# Nanobody mutants against a Patescibacteria plasmid stabilization protein

Target, a plasmid stabilization protein from the Patescibacteria group: MKFSFEPELFRKIQEINKKNPKLSKKIQKQLRLFSIDPKYPSLKAHKLKGGLSERWSIYIEENMRMIYYLNVDEAVFFDIGTHDEVYRRK

Starting nanobody, numbered sequentially along the chain: EVQLVESGGGLVQAGGSLRLSCAASGFIFSNDAMGWYRQAPGKQRVVVASILNKLFIYYPDSVKGRFTISRDNAKNTVYLQMNSLKPEDTAVYYCAKLLSPGFDPEHWGQGTQVTVSS

The two are predicted to dock like this:
Amino acid sequence: MKFSFEPELFRKIQEINKKNPKLSKKIQKQLRLFSIDPKYPSLKAHKLKGGLSERWSIYIEENMRMIYYLNVDEAVFFDIGTHDEVYRRK
Amino acid sequence: EVQLVESGGGLVQAGGSLRLSCAASGFIFSNDAMGWYRQAPGKQRVVVASILNKLFIYYPDSVKGRFTISRDNAKNTVYLQMNSLKPEDTAVYYCAKLLSPGFDPEHWGQGTQVTVSS
């Protein structure tokens, strides 16, 4: 599955990569698995309920998710945060 | 086996231009981001451009407007067009394979020397 980041999330990812190398490696591992197979079990991919459009969540670590929407054949990630944070912003 | 082979380096006068090429093999080229990094003597290797696709490209401020990264997925090749070269751009330039702009490279080429004389 091809993916990209919205500009705001890209800036957050750049900061995480600088300030939190351990989280950065977990994000990279999960995105590598996603690029091979978005249904890979350890991603725990599931559709978010509510909101105006279809959104999906993948697992990064116990209290960290990344959120994307589909655009044709590309997944566009636009949010990262704790479970409560991403549900609050939906 | 992932292989990245740089070419196009050399000696050029300040203000001149060079175009670097990187031939890639051993992976699905279109699925990965590619980057150009440089290392001046005694310095750390730093990014000068990275690309996933035409809409997702990164440049640091030091080269923005002077350097242009591009890729040809049909030829498994990534390019770096370097214009308005300065003596400060003198370095070994490395091609790199990475998941996406902003992440650390997973694989490196052997490098090509670029020397900019005044």

All structures and binding effects here are model predictions, and experiments might show something different.

## 1. F to I at position 103

The binder's F103, in CDR3, rests against target F5, I13, N17, I27, Q28 and L31. Carrying isoleucine, the nanobody is predicted to bind more weakly than its parent, the best design so far, which only an improvement replaces. The mutant has no reliable bound structure, perhaps because a side chain branched next to the backbone (beta-branched) fits this patch poorly.

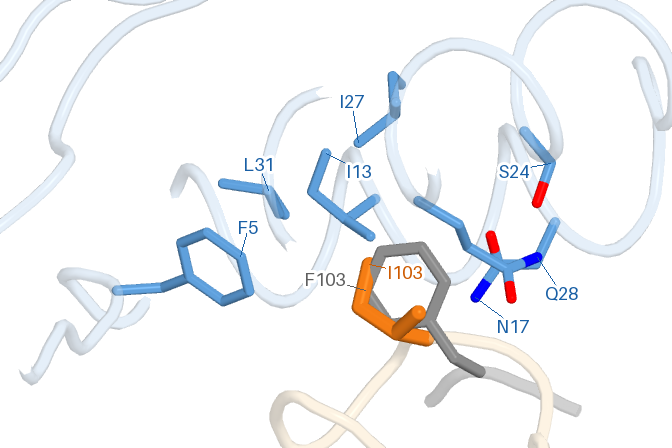
F to I at position 103 near target F5, I13 and Q28, with the old side chain gray, the new one orange and target residues blue. Only one of the repeated predictions is pictured each time, with dashes for its possible hydrogen bonds; a bond that most other predictions lack is treated as absent in the text.

## 2. L to W at position 99, G to V at position 102

In CDR3, L99 touches target F3, Q28, L31 and R32, while G102 makes a backbone hydrogen bond to target N17. In terms of predicted binding, the pair is a step backward. The mutant cannot be placed with confidence, and either larger side chain might crowd the loop.

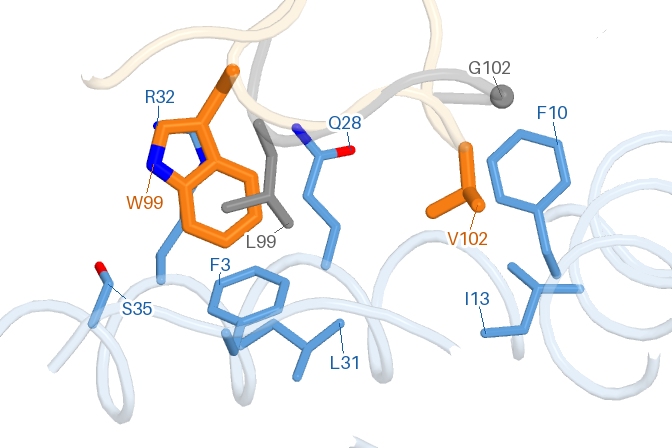
L to W at position 99 and G to V at position 102, with target F3, I13 and L31.

## 3. L to V at position 99, F to W at position 103

Both original residues contact Q28 and L31 on a target helix. Compared with the parent, predicted binding is worse. No dependable pose emerges. Valine may be too short or tryptophan too bulky, but their effects cannot be separated.

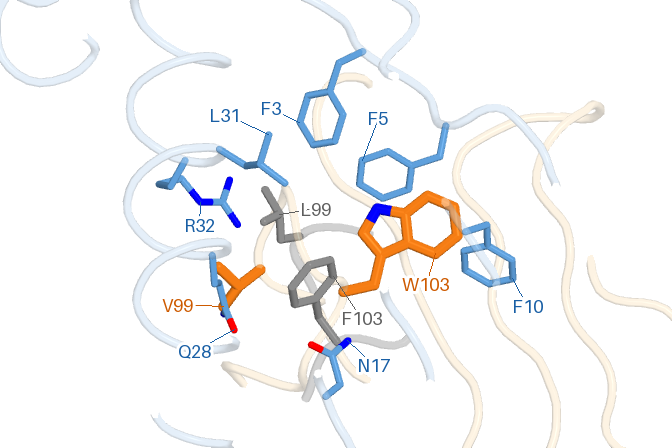
L to V at position 99 and F to W at position 103, overlaid on the parent's pose near target Q28 and L31.

## 4. D to F at position 32, L to N at position 99

The binder's D32, in CDR1, forms a salt bridge with target R32, which binder L99 also touches. With both mutations, the nanobody is expected to be a weaker binder. Its placement is uncertain. Losing a charge pair could hurt, as could putting a polar amide against target F3 and L31.

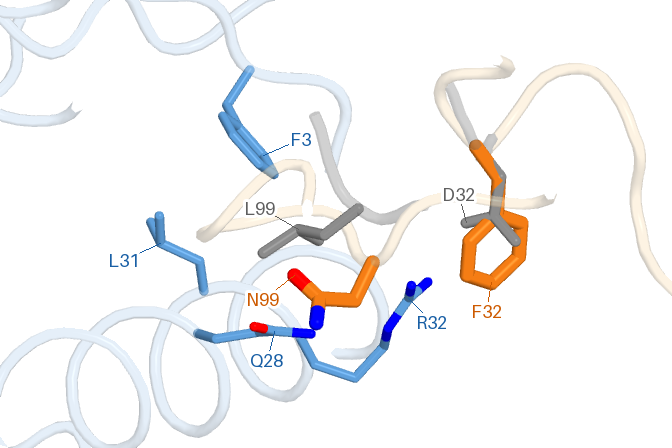
D to F at position 32 and L to N at position 99, overlaid on the parent's pose near target F3 and R32.

## 5. N to W at position 31

N31, in CDR1, makes no consistent target contact. For predicted binding, tryptophan is a large improvement, and this mutant becomes the parent. Its broad ring lies against target M1 and K2, probably covering surface that asparagine cannot. Elsewhere, binder P101 and D104 gain backbone hydrogen bonds to target Q14 and Q28, respectively. D104 also forms a salt bridge with target K25, while binder F103 leaves target I27.

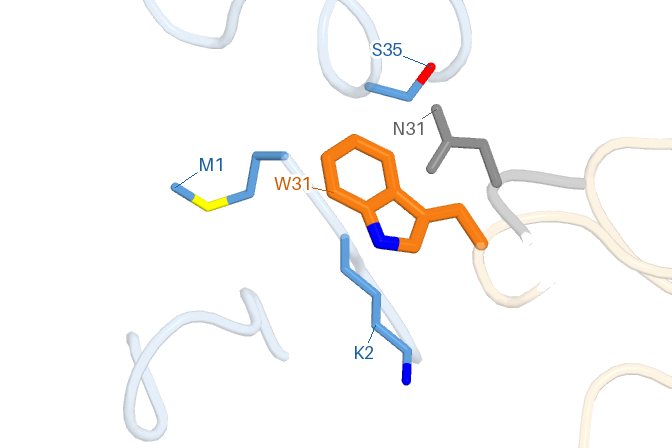
N to W at position 31, with target M1, K2 and S35.

## 6. D to T at position 32, F to Y at position 56

Binder D32 pairs with target R32, and F56, in CDR2, touches target F5, P7 and F10. Against the parent, the prediction is far worse. There is no trustworthy pose to show whether the missing charge or the added tyrosine hydroxyl is responsible.

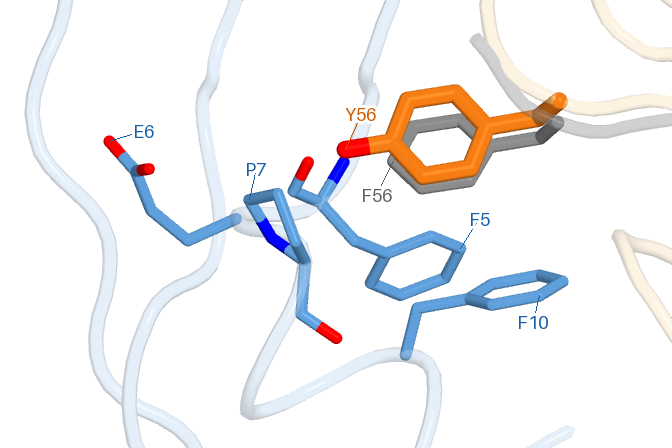
F to Y at position 56, overlaid on the parent's pose near target F5, P7 and F10.

## 7. K to V at position 97

K97, in CDR3, holds a positive charge near the target's similarly charged R32. Carrying valine, the binder is predicted to be weaker. V97 makes no lasting target contact, binder W31 gains a hydrogen bond to target S35, and binder F56 loses target F5. Removing repulsion ought to help, so lysine may have another job, such as supporting the loop's shape.

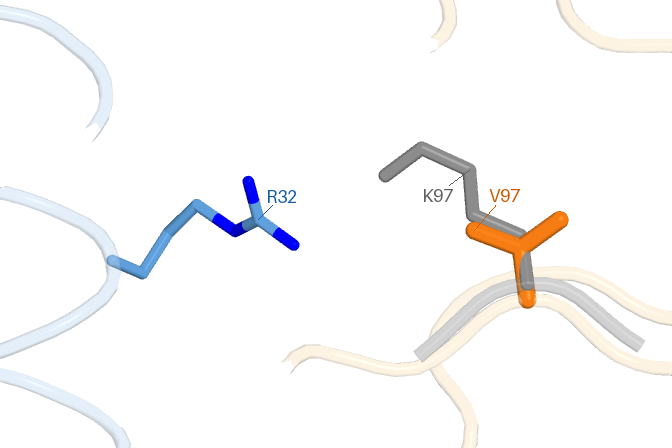
K to V at position 97, with target R32.

## 8. W to D at position 31

Binder W31 covers target M1 and K2. In modelled binding, aspartate is a long step backward. No convincing complex results, suggesting that a negative charge near target K2 cannot substitute for the ring.

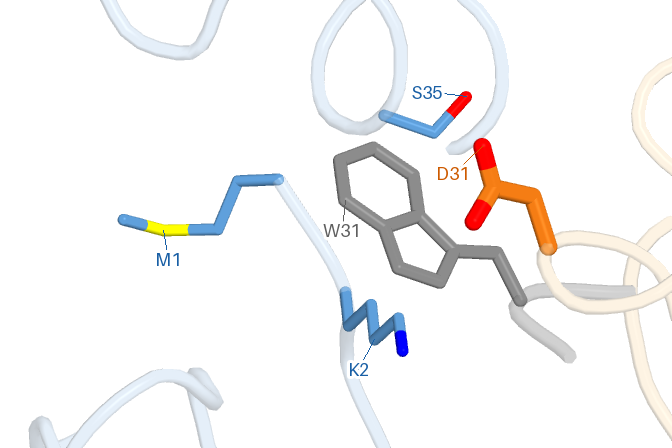
W to D at position 31, with target M1, K2 and S35.

## 9. S to I at position 100

S100, in CDR3, only grazes target F5 and F10. The prediction puts this mutant ahead, making it the new parent. Isoleucine settles against target F5 and L31, plausibly filling hydrophobic space that serine leaves open. Binder L52 gains contact with target F5, binder F103 trades target L31 for S24, and binder D104 loses its salt bridge.

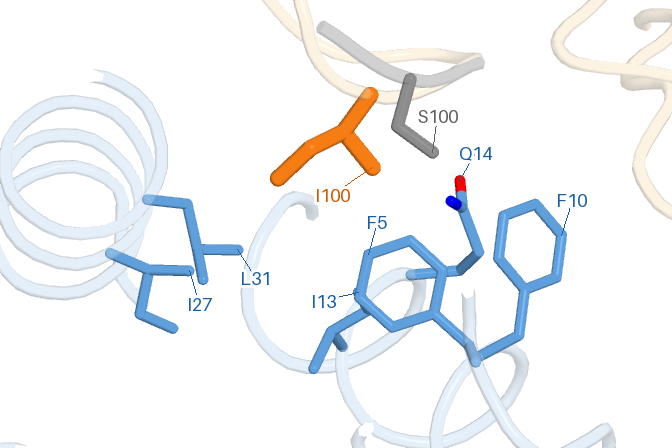
S to I at position 100, with target F5, F10 and L31.

## 10. W to N at position 31

This mutation restores the starting residue where W31 meets target M1 and K2. With asparagine, the nanobody is expected to bind more weakly. N31 merely brushes target K2, and binder L52 loses target F5, supporting the idea that the ring's surface still matters alongside binder I100.

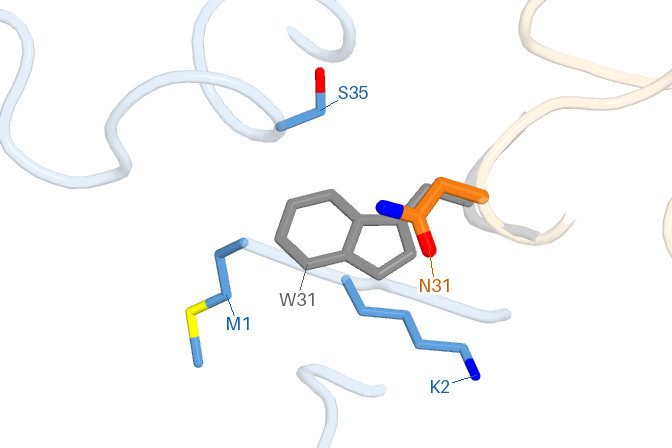
W to N at position 31, with target M1, K2 and S35.

## 11. E to F at position 106

E106, in CDR3, forms a salt bridge with target R32. In terms of computed binding, phenylalanine is a setback. The ring lies against that arginine, but binder D32 also loses its bridge, and binder K97 no longer sits close to it. The new packing apparently cannot repay two lost charge pairs.

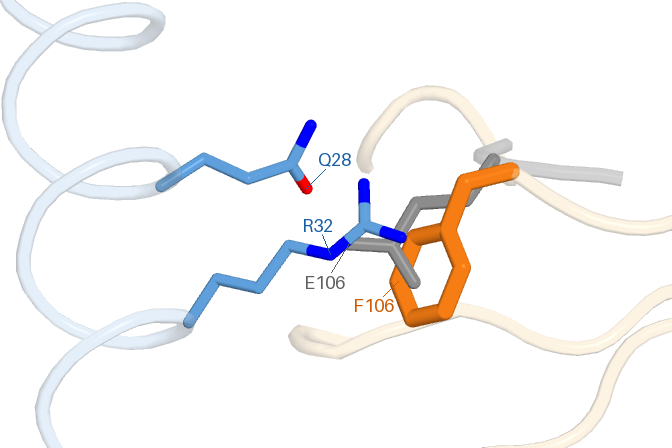
E to F at position 106, with target Q28 and R32.

## 12. F to W at position 56, L to F at position 98

Binder F56 now contacts target F5, E6, P7 and F10, while L98, in CDR3, skims target R32. Beside the parent, this mutant is predicted to bind far worse. W56 keeps only target F10, and F98 finds no stable partner. Binder L52 loses target F5, although binder I100 gains target I13. Extra bulk at either mutated position may disturb the fit.

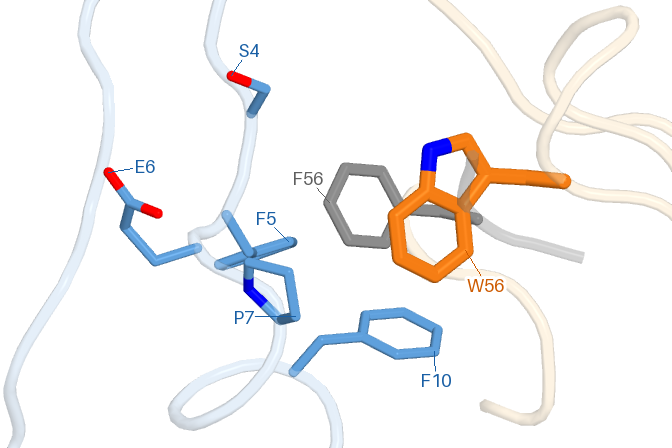
F to W at position 56, with target F5, E6, P7 and F10.

## 13. F to S at position 56, F to L at position 103

Binder F56 touches target F5, E6, P7 and F10, and binder F103 touches target I13, N17, S24 and Q28. Carrying both mutations, the binder is predicted to be stronger and becomes the parent.

S56 retains target F10, and L103 retains target I13, N17 and Q28. Binder G102 loses its hydrogen bond, but binder D104 regains its bridge to target K25 and adds packing and a hydrogen bond with target Q28. Smaller side chains may let CDR3 settle better, though neither mutation can take the credit alone.

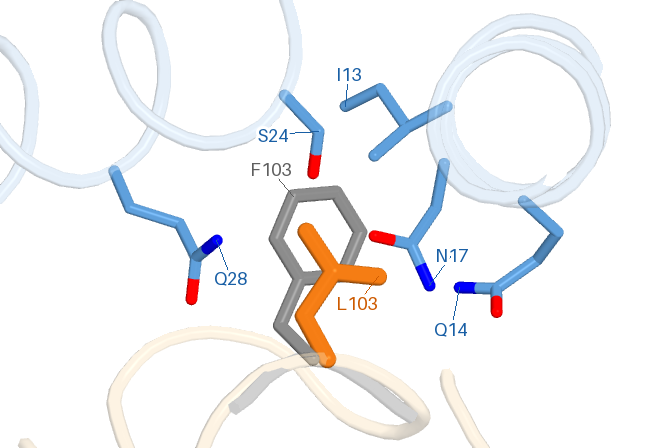
F to L at position 103, with target I13, N17 and Q28.

## 14. L to V at position 103

Binder L103 spans target I13, N17 and Q28. For predicted binding, valine is a major step backward. It reaches only Q28, and binder D104 loses its hydrogen bonds and packing with that residue. Together with the isoleucine mutant, this suggests that both reach and branching matter here.

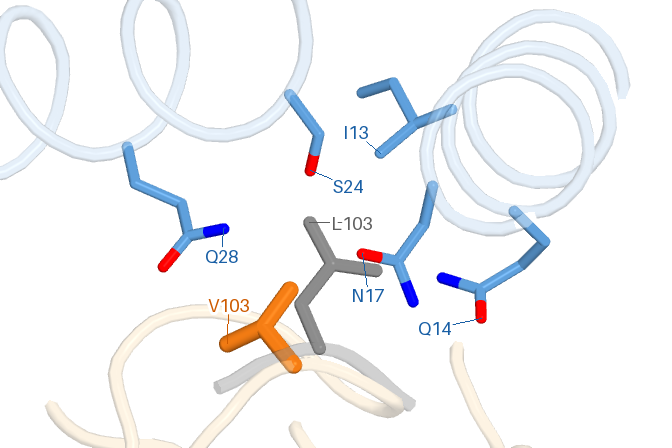
L to V at position 103, with target I13, N17 and Q28.

## 15. N to T at position 53

N53, in CDR2, lightly touches S4 on a target strand. Mutant and parent come out about equal in predicted binding, so the parent stays. Threonine's contact is just as faint, so this position probably contributes little.

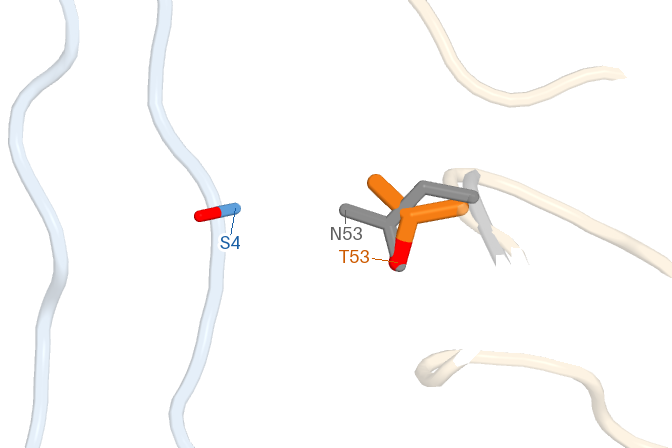
N to T at position 53, with target S4.

## 16. W to D at position 31

In the current parent, W31 still rests on target M1 and K2. With aspartate, the nanobody is expected to be a much weaker binder. D31 scarcely reaches target K2, and binder L52 loses target F5, while binder I100 gains target Q28. Lost ring packing is again the likely cost.

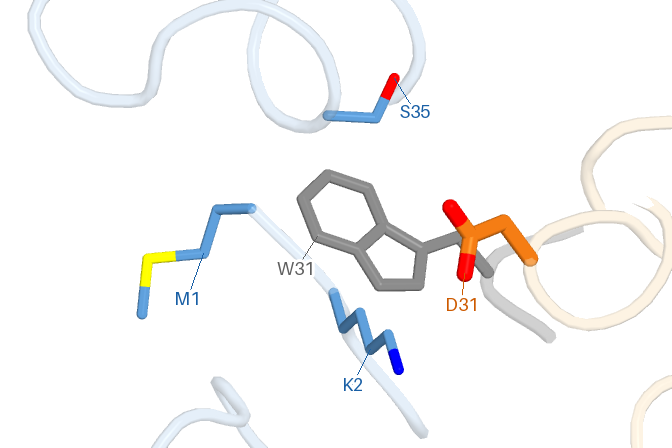
W to D at position 31, with target M1, K2 and S35.

## 17. K to D at position 97, I to L at position 100

Binder K97 lies near target R32, and binder I100 contacts target F5 and L31. In terms of modelled binding, these mutations are a large loss. No reliable pose is available to explain it. Aspartate might repel the binder's own D32 and E106, or leucine might have an unsuitable shape.

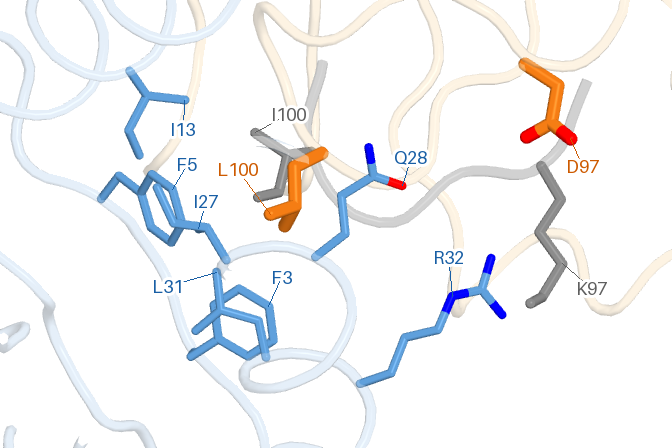
K to D at position 97 and I to L at position 100, with target F5, L31 and R32.

## 18. S to T at position 56

Binder S56 sits against target F10. Predicted binding is about the same as the parent's, and serine is kept. Threonine makes the same contact, so its extra methyl group seems to add little.

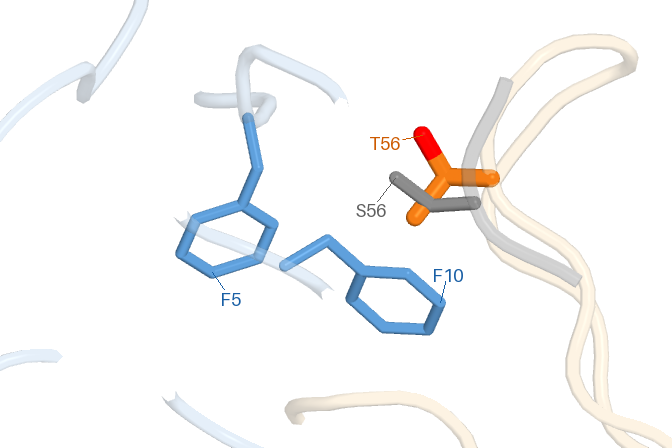
S to T at position 56, with target F5 and F10.

## The best design and what the target favors

Mutant 13 ranks highest, with a confidently modelled interface and far better predicted binding than the start. It carries N to W at position 31, F to S at position 56, S to I at position 100 and F to L at position 103.

Its sequence: EVQLVESGGGLVQAGGSLRLSCAASGFIFSWDAMGWYRQAPGKQRVVVASILNKLSIYYPDSVKGRFTISRDNAKNTVYLQMNSLKPEDTAVYYCAKLLIPGLDPEHWGQGTQVTVSS

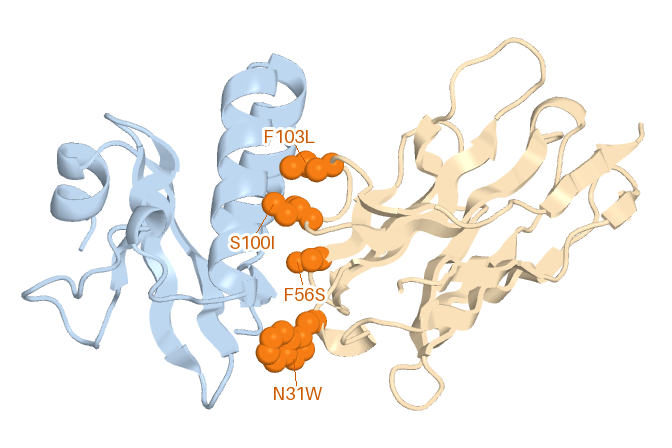
The whole final complex, with the target pale blue, the binder pale orange and side chains that differ from the start as orange spheres.

The predictions favor a hydrophobic CDR3 core: L99, I100 and P101 against target F3, F5, F10 and L31, with L103 reaching target I13, N17 and Q28. Beside it, they favor tryptophan at binder position 31 over target M1 and K2. Acidic binder residues complete the interface, with D32 and E106 pairing with target R32, and D104 with target K25. At binder position 56, serine or threonine suffices, at least alongside L103.

In the binder, the predictions argue against small polar residues at 31, beta-branched residues at 103 and trading the charge at 106 for a ring. Every mutant that replaces L99 or enlarges F56 also falls behind, although each carries a second mutation. Finally, they favor keeping K97, despite its positive neighbor on the target.